Client: My target is a formyltransferase family protein from Actinomycetes, possibly a single domain of it, and I have a 64-residue minibinder.

The target is: MRIVFLGYGEIGATVLGPLAERHEVTMVVTHEPAYAGLREQHVVTLAEKLGLPFRFARRADEPQVLPVLREAAPEVLVSANWRTRLPESVLNIPTRYPVNVHDALLPAYAGFGSVNWSIRNGESRIGR

The starting binder is: MIILNIDRGDREKAKQLEKKMSKELGEPVEVEPDDKGPDTDPEFLEDIIEALKVVAKKKREKKQ

Predicted starting complex, target first:
């Protein structure tokens, strides 16, 4: 399948690697290595090693990035450890479905509809 | 705990997947189904599960 991948850090790269072996990854988007002081290069390093196209972004719906995701024409969009909110304008890009993975202990309202996720849990503490 | 957001048309299937993944990964998994489209393809889902096994192993190794 054609995949657009959004991810960051070691967890992001751990998901990207196996997918790139079995599927066509048409675009990778990751945060800059120095993003928020995290200094993580796992995803960009793997993308370079595998010869995959990539872009840096804070948000996936930035004017410079969103058209690139659409032109990549993904069947599936995979986000793994992506650190900012994914709006419906991004989640509706894949022709088949989006898939999101994150650690529930993260306090951030990241990934799919993070506001709706908080409401569904009915908790005062998010990610627990 | 790992959160997986996928399209799945049946809450019973989502609960069965939670049980399977929690057992295989050795940690709690929550599957948040979305009924907006067809179920995620089983073969693609298996590729995701295999990647998550490695994620879970790395998390355990870092916690000591």

What is the site like?

Consultant: The binder's first strand pairs with target residues N100 to A104. Its second helix lies across a largely hydrophobic surface including target I11, V15, L19, V76 and V99, bordered by charged residues. All structures and outcomes here are predictions, with no measured affinities behind them. Each mutant is compared with the template, the best design so far.

Client: How would the binder mutations I2E, L52N and K58R change the interaction?

Consultant: They would weaken it greatly, by prediction, leaving no reliable placement for the binder. Binder L52 rests against target V101 and I2 grazes it, so polar replacements may cost hydrophobic contact. R58 keeps the positive charge that pairs with target E10, making it a less obvious suspect.

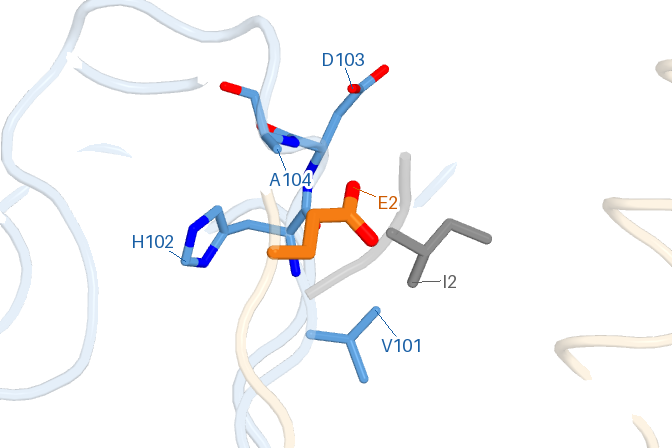
I2E is overlaid on the earlier pose near target V101 to A104, with the old side chain gray, the new one orange and target residues blue. The close-ups each come from a single predicted structure, whose polar contacts are dashed; a bond that most other predictions lack is treated as absent in the text.

Client: Is predicted binding impaired by E30I, K36Y and T40I?

Consultant: Not at all; predicted binding is enhanced, and this becomes the template. In a binder loop, K36 has no lasting contact, whereas Y36 hydrogen-bonds to target E88 and lies against L91 and P98. Tyrosine suits such a mix of polar and nonpolar partners, though it can't take sole credit. Binder I40 keeps threonine's contact with target Y97, and position 30 stays uninvolved.

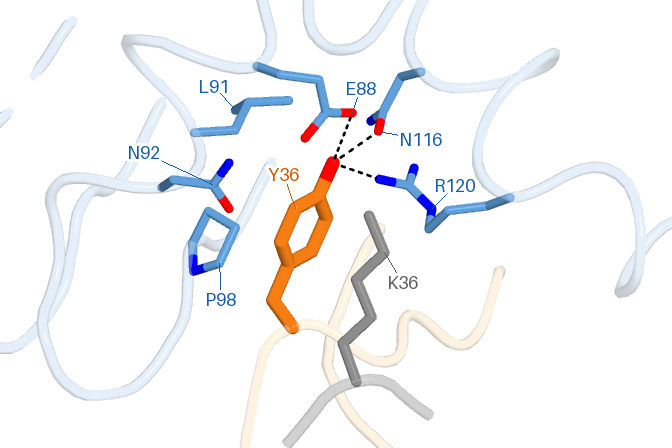
K36Y is shown with target residues including E88, L91 and P98.

Client: Do M1Y, D34T and F44W weaken or strengthen modelled binding?

Consultant: They weaken it sharply in the prediction, and the binding mode becomes uncertain. Binder F44 fills a pocket lined by target M1, I3, H23, V76, V78 and Y97, where tryptophan may be too large. M1Y also alters a binder residue paired with target A104, while D34 has no steady contact to lose.

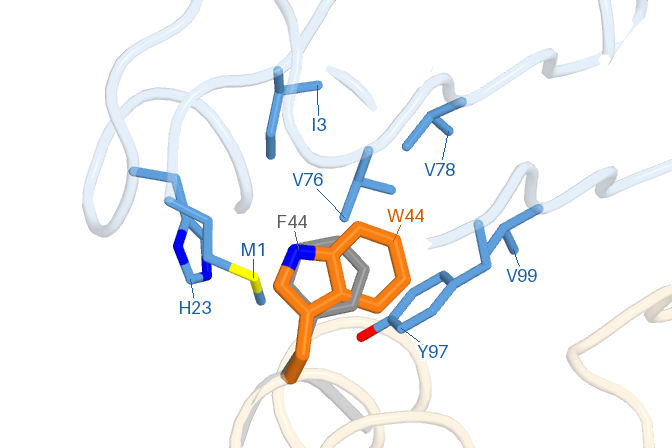
F44W is shown among target M1, I3, H23, V76, V78, Y97 and V99.

Client: Could you tell me whether I48Y with A51F tends to improve or spoil computed binding?

Consultant: It tends to spoil predicted binding, badly, with no dependable pose. On the second helix, binder I48 touches target L19 and A51 touches P18. Aromatic rings on neighbouring turns probably need more room than the target's helix allows.

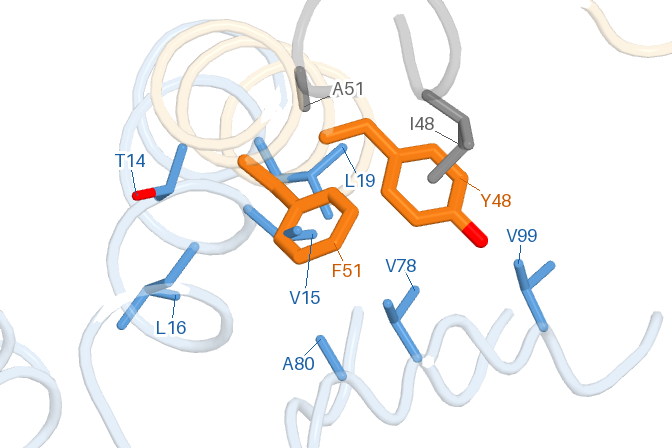
A51F and I48Y are overlaid on the earlier pose near target T14, V15, L19 and V99.

Client: Relative to the template, would R11K and Q16K be predicted to raise or lower binding?

Consultant: Neither; they are expected to leave it unchanged, so the template stays. Both sit in the binder's first helix and make no persistent target contact before or after.

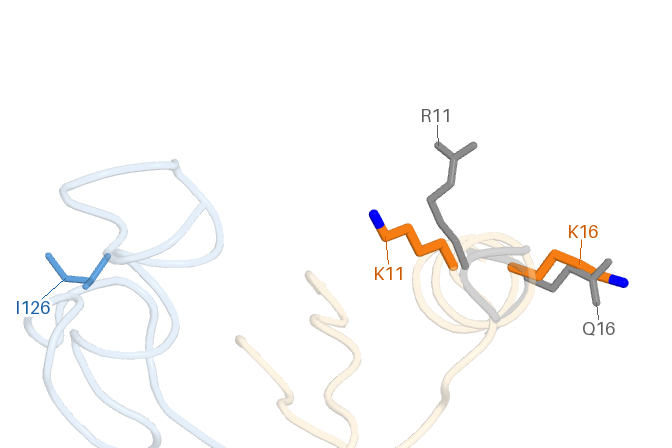
R11K and Q16K are shown with target I126.

Client: How is the computed thermodynamic favourability of binding affected by K15R and L52F?

Consultant: It is predicted to fall steeply, and the binder can't be placed with confidence. K15R is a conservative change away from the interface. I suspect L52F more, since a rigid ring may not fit where leucine meets target V101.

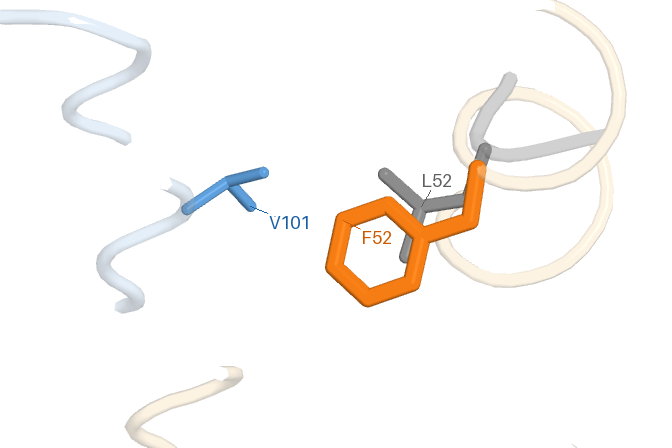
L52F is shown beside target V101.

Client: How would Y36F and F44Q change the interaction?

Consultant: They would be expected to weaken it severely, with no trustworthy pose left. Binder F36 lacks the hydroxyl that bonds to target E88, and Q44 offers a polar amide to a mostly hydrophobic pocket. Either could contribute.

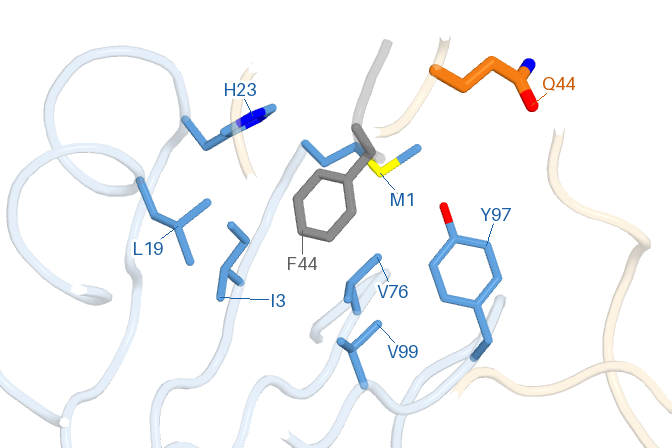
F44Q is overlaid on the earlier pose among target residues including I3, L19, V76 and Y97.

Client: Is predicted binding impaired by D34I and P38K?

Consultant: No, it's enhanced in the model, and both mutations enter the template. On the binder's second strand, the uninvolved D34 becomes an isoleucine touching target P98 and F112, plausibly adding hydrophobic burial. Binder P38 only brushes target R96 and Y97, and K38 holds no steady contact in this mutant.

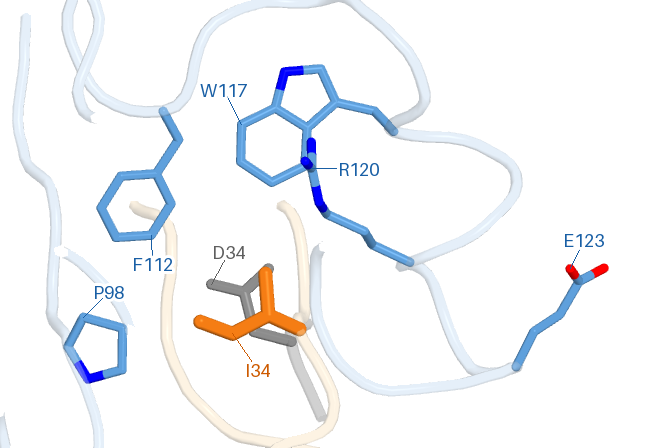
D34I is shown with target P98, F112, W117, R120 and E123.

Client: Are D7G and L52I expected to weaken or strengthen binding?

Consultant: Neither; predicted binding is steady, and the template stands. On the binder's first strand, G7 trades aspartate's contact with target Y97 for a backbone hydrogen bond to P98. Binder I52 still meets target V101, so an aliphatic side chain of leucine's size appears acceptable.

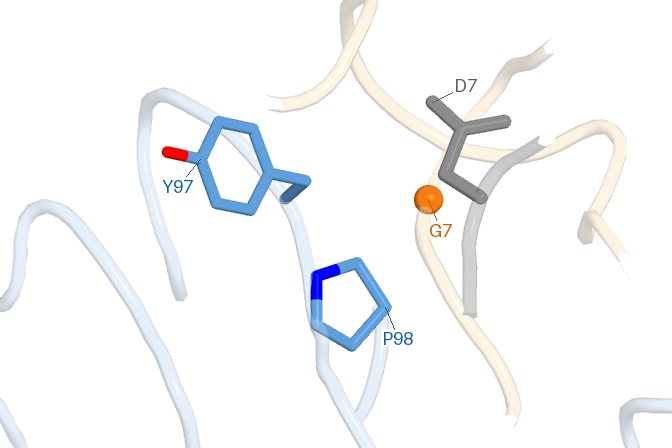
D7G is shown beside target Y97 and P98.

Client: Would you say I40L, A51K and K62E tend to improve or spoil modelled binding?

Consultant: They tend to spoil it, heavily, with the predicted pose no longer credible. K62E turns a salt bridge with target E10 into potential repulsion, and A51K puts a long, charged side chain where alanine sits against target P18. I40L, beside target Y97, looks milder, but the effects can't be separated.

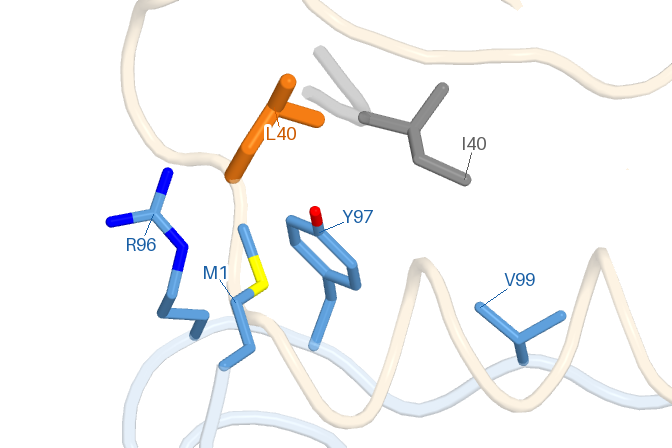
I40L is overlaid on the earlier pose near target M1, R96, Y97 and V99.

Client: Against the template, would N5H and K58V be predicted to raise or lower binding?

Consultant: They are predicted to raise it, and the template takes both. Binder H5 keeps asparagine's hydrogen bonds to target N100, while its ring touches W117 instead of F112. Binder V58 gives up a salt bridge to target E10 and a hydrogen bond to T14, though it still touches E10. Those polar links seem dispensable, perhaps because the histidine compensates.

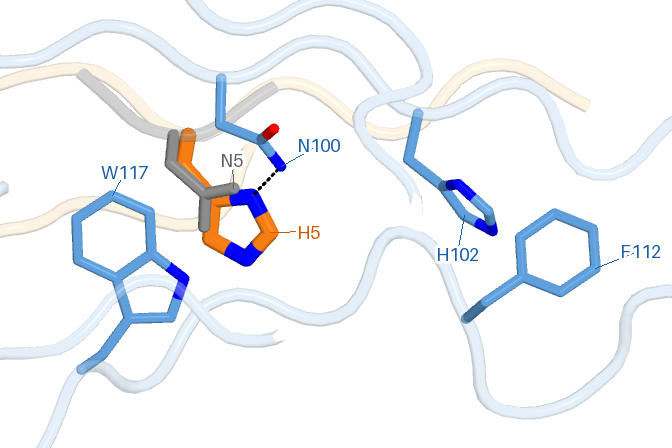
N5H is shown with target N100, H102, F112 and W117.

Client: How is the computed favourability of binding affected by F44Y and L52V?

Consultant: It goes down a long way in the prediction, and no convincing pose emerges. Binder Y44 brings a hydroxyl into the hydrophobic pocket, and the shorter V52 may fit less snugly against target V101. Even these modest changes aren't tolerated together.

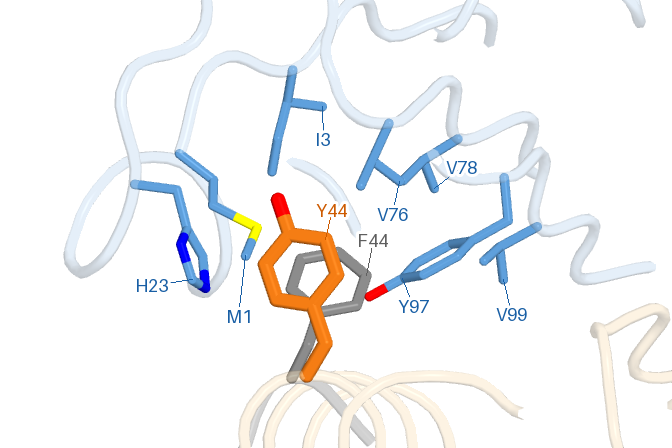
F44Y is shown among target M1, I3, H23, V76, V78, Y97 and V99.

Client: How would D7P and D35P change the interaction?

Consultant: They would strengthen it, as modelled, giving a new template. Binder P7 keeps the contact with target Y97. In the loop, D35P gives up a salt bridge to target R125 and a hydrogen bond to S124, and only skims I119. Elsewhere, binder I3 gains target A110 and Y36 regains its bond to E88, while I34 leaves P98. The contacts don't clearly explain the gain; proline may steady the backbone.

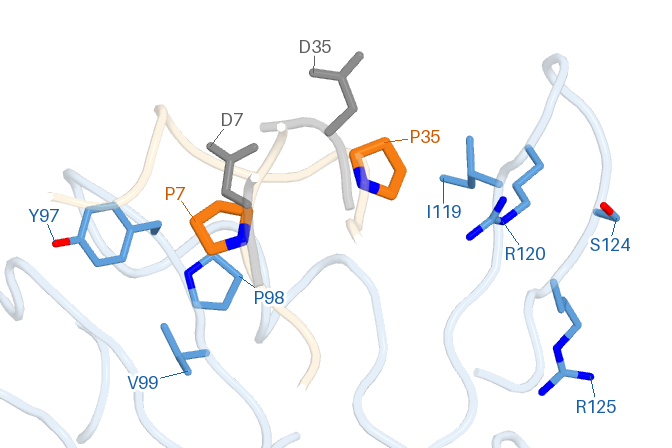
D35P and D7P are shown with target residues including Y97, I119, S124 and R125.

Client: Is modelled binding impaired by L4Q, H5W and I30R?

Consultant: Yes, predicted binding is strongly impaired. Binder W5 keeps the backbone bond to target N100 and touches F112, G113 and W117, but loses histidine's other hydrogen bonds to N100 and W117. Binder position 4 hardly meets the target and position 30 has no steady contact, so polar replacements there might instead unsettle the binder's fold.

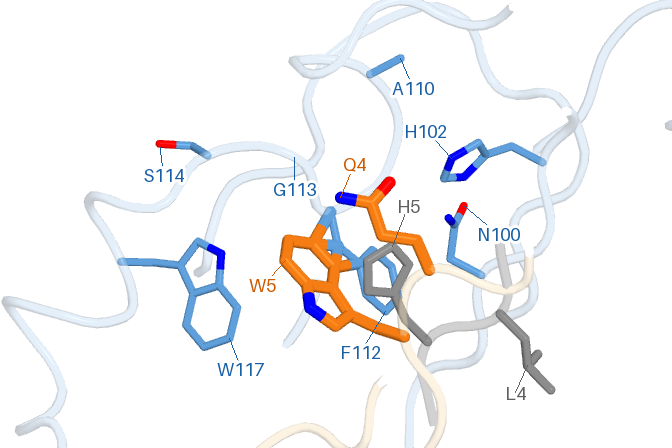
H5W and L4Q are shown with target residues including N100, F112, G113 and W117.

Client: Do K15P and I48M weaken or strengthen predicted binding?

Consultant: They weaken computed binding considerably. Binder M48 keeps target L19 and swaps V99 for V78. Position 15 has no steady target contact, but proline could disrupt the binder's first helix. Farther off, binder I3 loses target A110 and K59 loses I11.

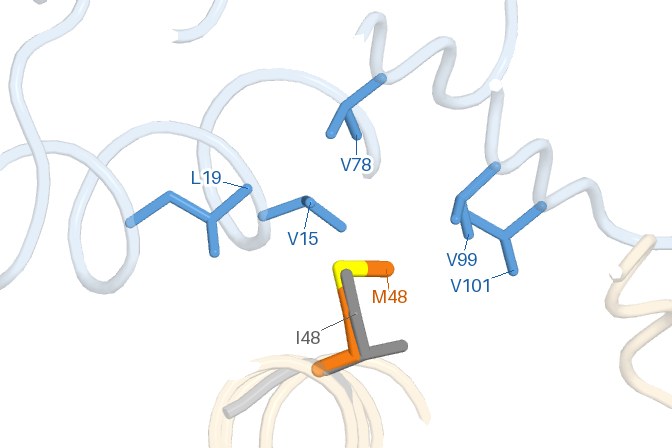
I48M is shown among target V15, L19, V78, V99 and V101.

Client: Could you tell me whether P33T with I48M tends to improve or spoil computed binding?

Consultant: It seems to do neither in the prediction, so the template is kept. Binder position 33 stays out of contact, and M48 reaches target V78 while retaining L19 and V99. Methionine therefore looks tolerable, which points to K15P as the likelier cause of the previous drop.

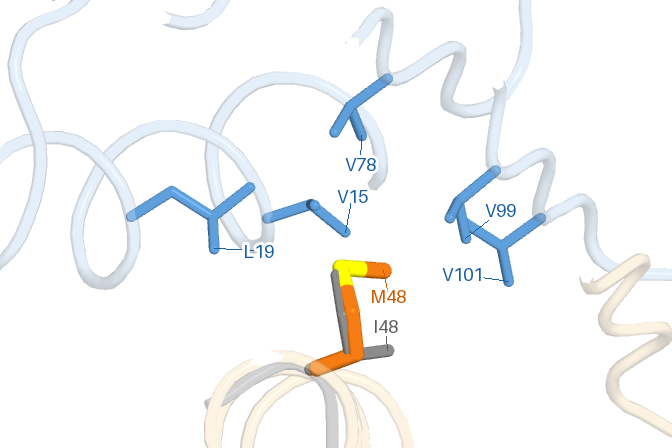
I48M is shown with target V15, L19, V78, V99 and V101.

Client: Which design comes out best overall?

Consultant: The template carrying N5H, D7P, E30I, D34I, D35P, K36Y, P38K, T40I and K58V. It is predicted to bind far better than the start, with a confidently modelled interface.

Its sequence is: MIILHIPRGDREKAKQLEKKMSKELGEPVIVEPIPYGKDIDPEFLEDIIEALKVVAKVKREKKQ

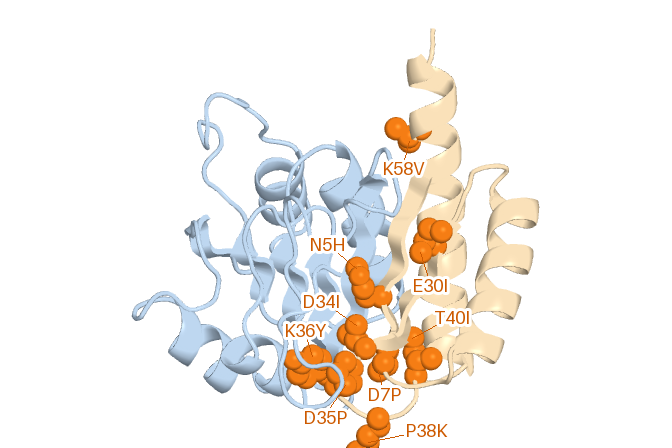
The final complex has the target in pale blue, the binder in pale orange and side chains that differ from the start as orange spheres.

Client: What does this target want from a binder?

Consultant: The predictions favor a strand whose positions 1, 3 and 5 pair by backbone with target A104, H102 and N100, with histidine at 5 also bonding to W117. In the loop, they favor binder Y36 against target E88, L91 and P98, and I40 and D41 against Y97, with D41 also forming a salt bridge to R96.

On the binder's second helix, they favor phenylalanine at 44, isoleucine or methionine at 48, a small residue at 51, and leucine or isoleucine at 52. Around that core, binder D47, K59 and K62 complement target R22, D103 and E10.

They argue against replacing binder F44, adding bulk at 48 and 51, moving 52 far from leucine's size or polarity, putting negative charge near target E10, or placing proline within the binder's first helix. Since the mutations come in groups, each of these preferences remains an inference.